The binder covers the β-sheet face of a cold-shock protein from Mesorhizobium, where a tryptophan and several phenylalanines lie exposed on the strands, bordered by loops rich in lysines and acidic residues. In this family, that face normally binds single-stranded nucleic acids.

The target sequence is: MVRPQTQFATRGTVKWYSAEKGFGFIAPEGGGKDVFVHASALSRSGLSALAEGQKVLFEQGPGKKGLEVQTIRIG

The starting design, a helical minibinder of 86 residues, is: GYSEIERMVIALFKKIAEGKADNLIDKLEDVIEDFSLNELRRMIRVMKRERRYYKRNSRKYRRNKRKFDRLYNKLYRIVKRKLKEQ

All structures here, and every verdict on whether a change strengthens, weakens or maintains binding, are computed rather than measured. Each candidate is made from the best design so far, called the reference, and compared with it. The first reference is the starting design, which cannot be placed reliably on the target.

## Candidate 1: E4A and D26P

E4A with D26P is predicted to be advantageous. The binder now settles into a defined position, with Ala4 in helix 1 grazing the target's Trp16 and Ser18, and Pro26 resting against the target's Lys65. Proline often suits the first turn of a helix and may steady the start of helix 2, though neither change is tested alone. Both are carried forward.

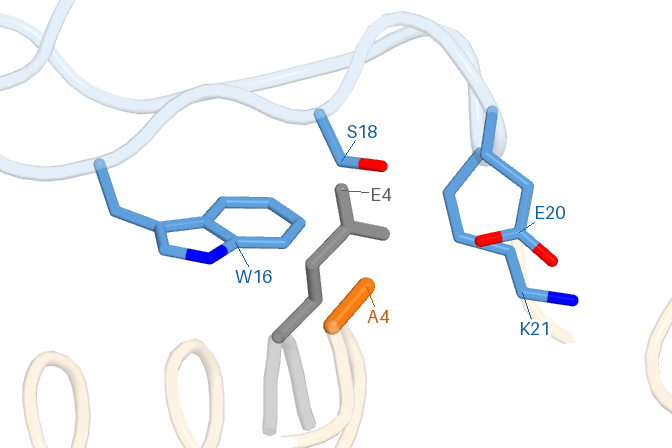
E4A, with the old side chain in gray, the new one in orange, and target residues Trp16, Ser18, Glu20 and Lys21 in blue. In every panel, a dashed line is a polar contact in that particular model; a bond that most other predictions lack is treated as absent in the text.

## Candidate 2: P26K

P26K is inferior by the score. The proline lies against the target's Lys65, and with lysine in its place the binder no longer docks convincingly. The rigid ring may be what is missed, and a positive charge beside Lys65 could add to the cost. Pro26 stays.

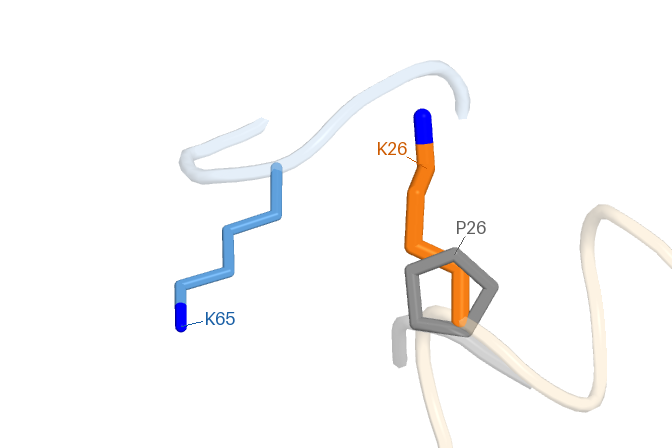
P26K beside the target's Lys65.

## Candidate 3: K27R

K27R is predicted to be damaging. In the reference, the binder's Lys27 lies over the target's Phe36 and Gly66, hydrogen-bonds to the backbone of Lys64 and Gly66, and forms a salt bridge with Glu68. Arginine leaves the placement uncertain. Since the charge is preserved, the geometry of the guanidinium group is the likelier problem.

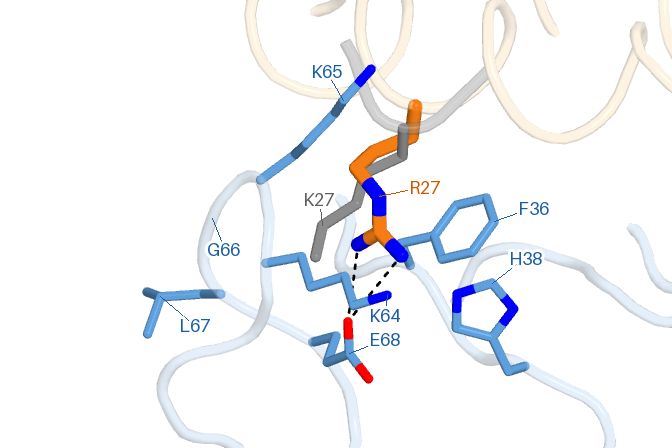
K27R with the target's Phe36, His38 and the stretch from Lys64 to Glu68.

## Candidate 4: N23A and D30Y

Together, N23A and D30Y are far inferior by the score. The binder's Asn23, in the loop before helix 2, touches the target's Lys33 and hydrogen-bonds to the backbone of Asp34. Its Asp30 forms salt bridges with the target's Lys64 and Lys65. The replacements remove both the amide and the charge, and no dependable complex remains to show which matters more.

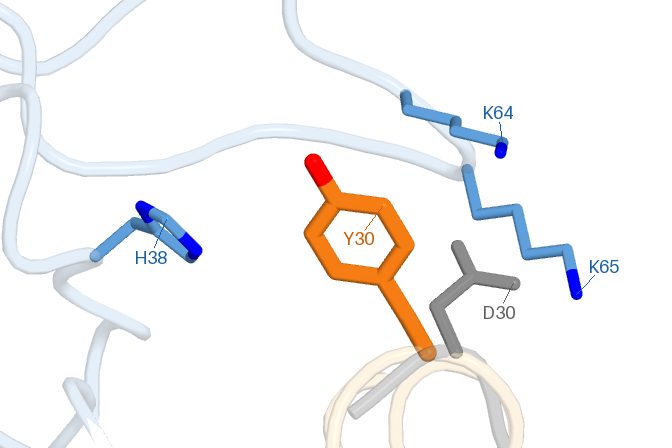
D30Y laid onto the earlier design's pose, near the target's His38, Lys64 and Lys65.

## Candidate 5: N23Q and V31I

N23Q with V31I is predicted to be severely damaging. Each adds a single carbon, yet the binder loses its defined position. Glutamine may overreach the target's Asp34 backbone, or isoleucine may crowd the spot where the binder's Val31 meets the target's Phe23 and Phe36. The pair cannot distinguish these possibilities.

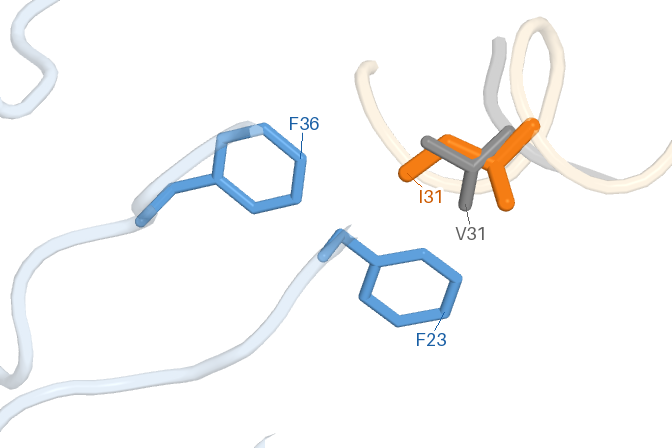
V31I with the target's Phe23 and Phe36.

## Candidate 6: V31T

By the score, V31T is inferior to the reference, and the docking becomes unreliable. Threonine has nearly the shape of valine but trades a methyl for a hydroxyl. This suggests that the target's Phe23 and Phe36 favor a nonpolar partner, as a hydroxyl would give up water there for little in return.

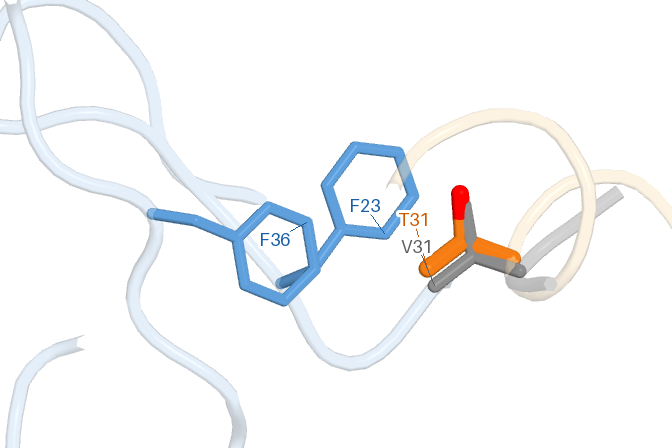
V31T next to Phe23 and Phe36 of the target.

## Candidate 7: P26H and D30P

The combination of P26H and D30P is predicted to be damaging. The binder adopts a different pose, in which neither new residue keeps a consistent hold on the target. Gone are Pro26's contact with the target's Lys65 and Asp30's salt bridges to that lysine and its neighbor Lys64. A proline this far into helix 2 probably also distorts it.

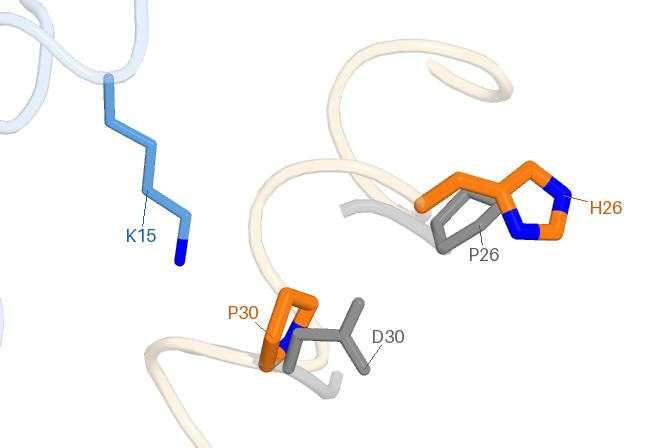
D30P and P26H, with the old binder laid onto the new pose and the target's Lys15 drawn.

## Candidate 8: I32P

I32P comes out far inferior by the score. The binder's Ile32 makes no lasting contact with the target, yet replacing it leaves no credible complex. The effect is presumably indirect: proline lacks the backbone NH that a helix needs, and could disrupt helix 2, which presents Lys27, Asp30 and Val31 to the target.

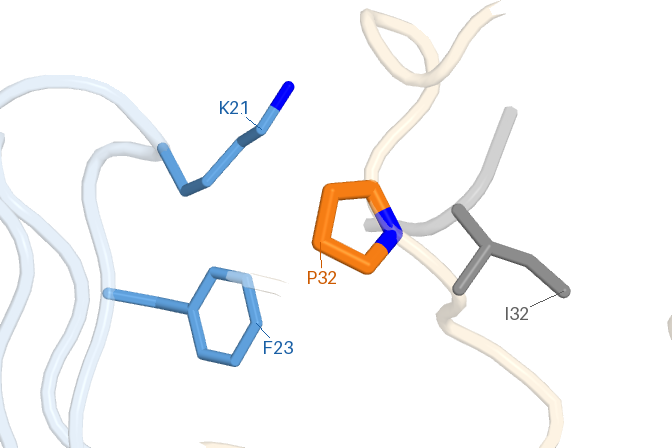
I32P laid onto the earlier design's pose, with the target's Lys21 and Phe23.

## Candidate 9: K27Q

K27Q is predicted to be tolerated, ranking about level with the reference. Glutamine still touches the target's Phe36 but gives up the backbone hydrogen bonds and the salt bridge to Glu68. The binder's Pro26 and Asp30 also let go of the target's Lys65 and Lys64, respectively. Lysine's polar contacts therefore seem to bring little net benefit. With no gain, the change is not kept.

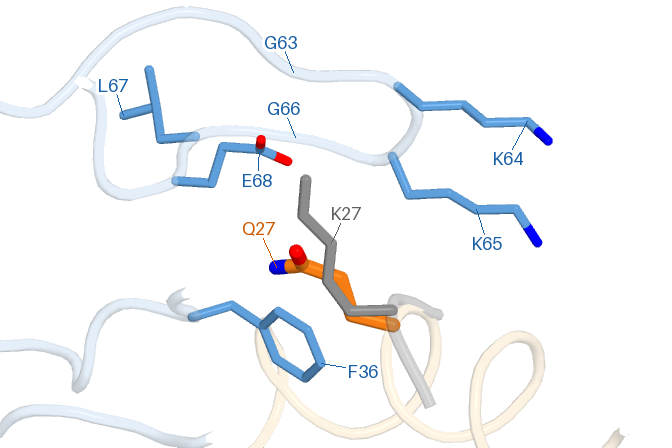
K27Q with the target's Phe36 and residues Gly63 to Glu68.

## Candidate 10: K27Y

K27Y is predicted to be strongly advantageous. Tyrosine lies against the target's Phe36, Lys65, Gly66 and Glu68, and hydrogen-bonds to Glu68 and to the backbone of Lys65 and Gly66. A rigid ring with a polar tip plausibly fills this site better than a flexible lysine. That appears to outweigh the loss of the salt bridge at this position, of another from binder Glu29 to target Lys65, and of binder Asp30's packing against target Lys64. Tyr27 joins the reference.

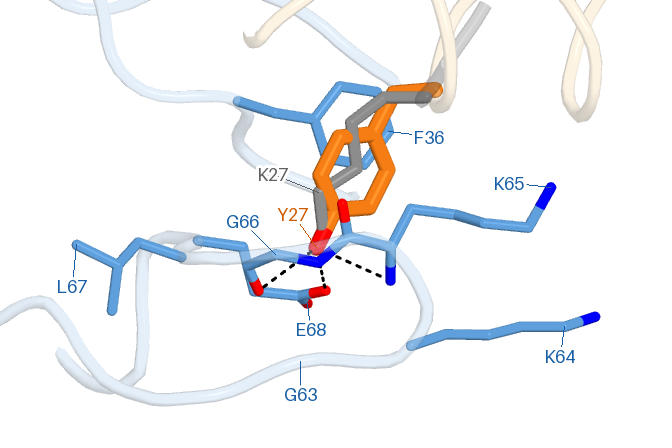
K27Y amid the target's Phe36, Lys65, Gly66 and Glu68.

## Candidate 11: K20Q and F35E

K20Q with F35E is far inferior by the score. The binder's position 20 only brushes the target before and after. Its Phe35, however, covers the target's Lys21 and Phe23, whereas glutamate offers just a salt bridge to Lys21. The binder's Tyr27, Leu28 and Asp30 also lose contacts, although Pro26 gains a backbone hydrogen bond to the target's Lys65. Lost aromatic packing is a likely cause, but it is not isolated.

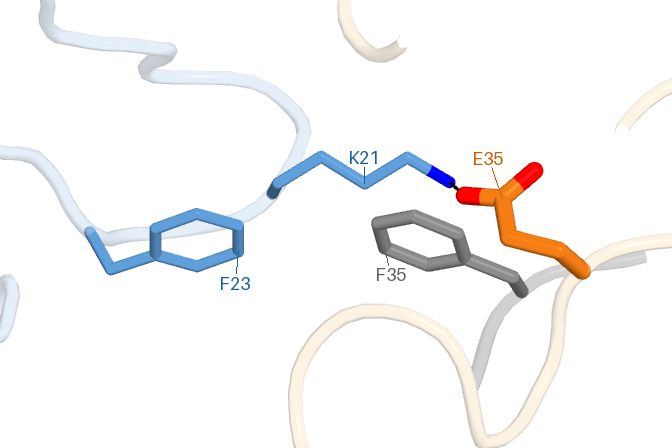
F35E facing the target's Lys21 and Phe23.

## Candidate 12: Y27L and F35V

Pairing Y27L with F35V is predicted to be highly damaging, and the binder has no trustworthy placement. Leucine cannot supply tyrosine's hydrogen bonds to the target's Lys65, Gly66 and Glu68, while valine has less reach toward the target's Lys21 and Phe23. Losing either ring could be responsible.

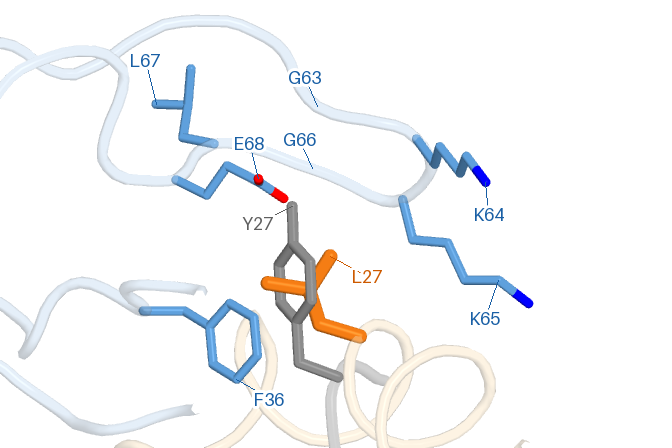
Y27L with Phe36 and the Gly63 to Glu68 segment of the target.

## Candidate 13: G1K and K15N

G1K and K15N together are about even with the reference by the score. The binder's first residue loses its backbone hydrogen bond to the target's Glu20. In helix 1, the binder's Lys15 had a salt bridge with the target's Asp34, whereas asparagine touches and hydrogen-bonds to both Asp34 and the target's own Lys15. Binder Leu24 also picks up target Val35. Gains and losses appear to cancel, and neither change is kept.

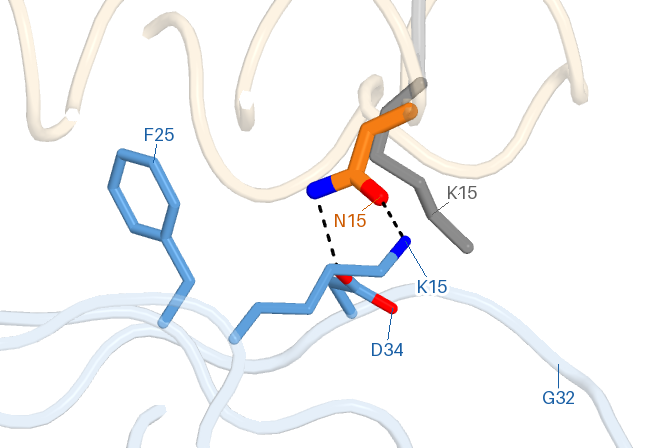
K15N in the binder, with the target's Lys15, Phe25, Gly32 and Asp34.

## Candidate 14: F35Y and E39Q

F35Y with E39Q is predicted to be very damaging. Tyrosine adds a hydroxyl where the binder's Phe35 meets the target's Lys21 and Phe23. In helix 3, glutamine removes a charge close to the target's Glu20, but also the means to form a salt bridge with Lys21. The resulting complex is too uncertain to show which change is at fault.

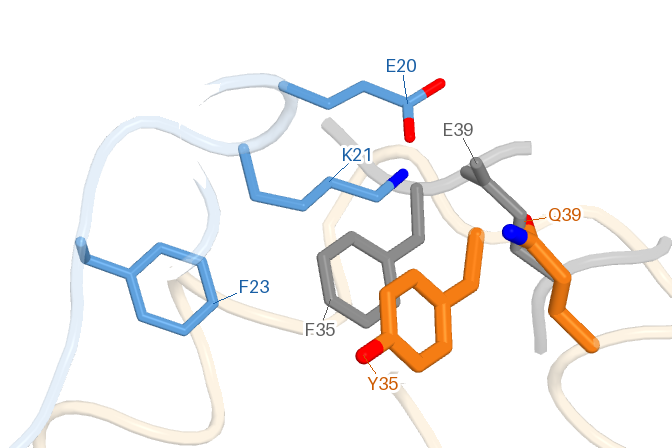
F35Y and E39Q near the target's Glu20, Lys21 and Phe23.

## Candidate 15: D34E and F35V

The candidate carrying D34E and F35V is much inferior by the score and does not dock reliably. The binder's Asp34 has no persistent target contact, so suspicion falls on removing Phe35 from the target's Lys21 and Phe23. Every replacement of Phe35 so far has fared badly, though always alongside another change.

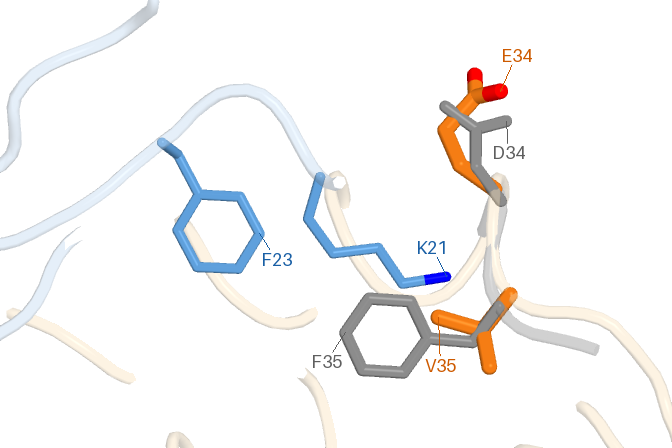
F35V and D34E in the binder, with the target's Lys21 and Phe23.

## Candidate 16: M8F and Y27Q

M8F with Y27Q is predicted to be severely damaging. Phenylalanine meets the same target residues as methionine: Trp16, Phe23 and Phe25. Glutamine retains only the target's Phe36, and the binder's Asp22, Pro26 and Leu28 lose contacts too. Because glutamine earlier matched lysine at position 27 and tyrosine far surpassed it, Y27Q could account for the drop, leaving the effect of M8F unknown.

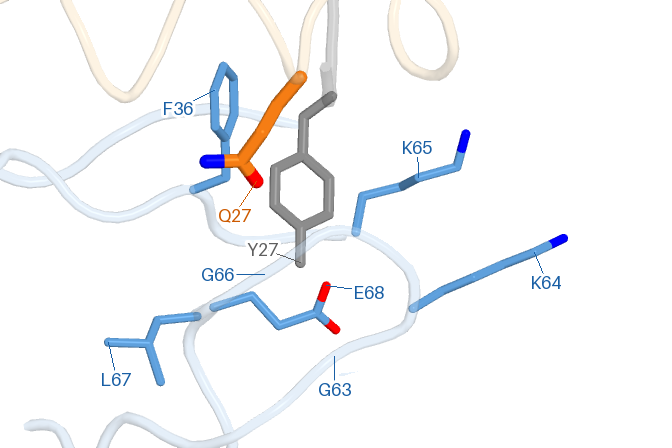
Y27Q beside the target's Phe36 and residues Gly63 to Glu68.

## Candidate 17: G1Q and N23F

By the score, G1Q with N23F is far inferior. Glutamine loses the backbone hydrogen bond to the target's Glu20. Phenylalanine still leans on the target's Lys33 but cannot bond to the Asp34 backbone, and the binder's Tyr27 slips off the target's Gly66. These modest losses do not clearly explain so large a drop.

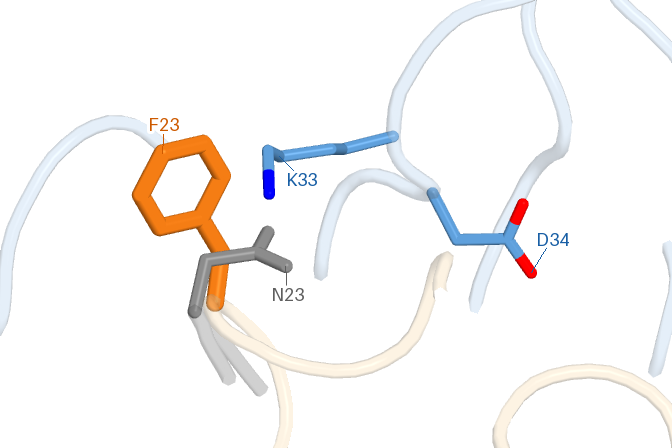
N23F with the target's Lys33 and Asp34.

## Candidate 18: K15S and R66P

K15S with R66P is predicted to be strongly advantageous. Serine replaces the salt bridge to the target's Asp34 with a hydrogen bond. The binder's Ala11 gains contact with the target's Trp16, and its Glu18 forms a salt bridge with the target's Lys15, while nearing the like charge of Asp34. Meanwhile the binder's Asn23 loses its hold on the target's Lys33 and Asp34, and Pro26 leaves the target's Lys65.

A smaller residue at position 15 may let helix 1 sit closer to the sheet. Position 66, in the binder's helix 4, has no regular target contact as arginine or proline, but it could act through the fold, so the credit belongs to the pair. Both changes are kept.

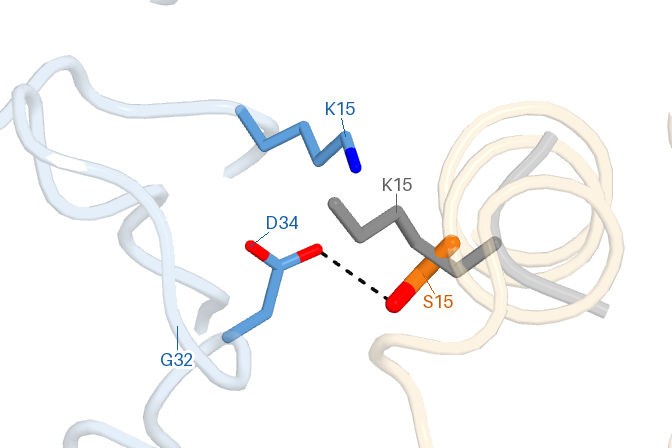
K15S in the binder, with the target's Lys15, Gly32 and Asp34.

## What the predictions favor

The best design overall is candidate 18, which carries E4A, K15S, D26P, K27Y and R66P. It is far superior to the start by the score, and its interface is predicted with confidence.

Its sequence is: GYSAIERMVIALFKSIAEGKADNLIPYLEDVIEDFSLNELRRMIRVMKRERRYYKRNSRKYRRNKPKFDRLYNKLYRIVKRKLKEQ

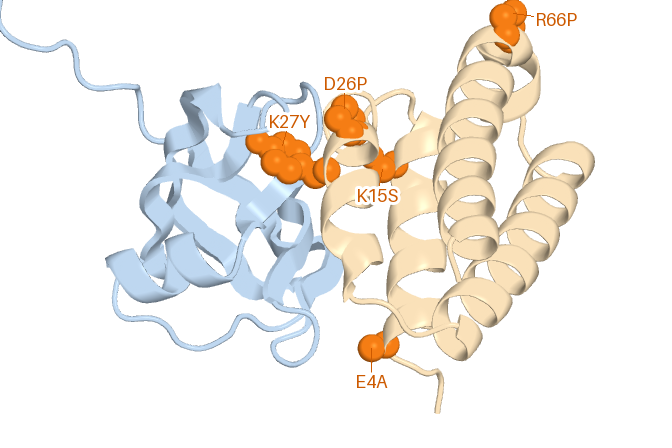
The whole final complex, with the target in pale blue, the binder in pale orange and the side chains that differ from the start as orange spheres.

The predictions favor nonpolar cover for the target's exposed aromatics. From helix 1, the binder's Met8, Ala11 and Leu12 cover the patch formed by the target's Trp16, Phe23 and Phe25, and its Leu24, Val31 and Phe35 extend that cover to the target's Phe36 and Lys21. Valine is preferred to threonine at position 31, and phenylalanine looks worth keeping at 35, on the evidence of paired changes. The clearest single gain is tyrosine at 27, which combines packing against the target's Phe36 with hydrogen bonds to the neighboring loop and Glu68.

Around this center, the favored design meets the target's lysines with acidic side chains: binder Glu18 pairs with Lys15, Asp22 with Lys33, Glu29 with Lys65, Asp30 with Lys64 and Lys65, and Glu39 with Lys21. A small hydrogen-bonding residue at binder position 15 appears to suit the target's Asp34.

The predictions argue against removing the binder's rings at 27 and 35, making position 31 polar, or placing lysine at 26 or arginine at 27. In helix 2, they accommodate proline in the first turn, at 26, and disfavor it further along, most clearly at 32.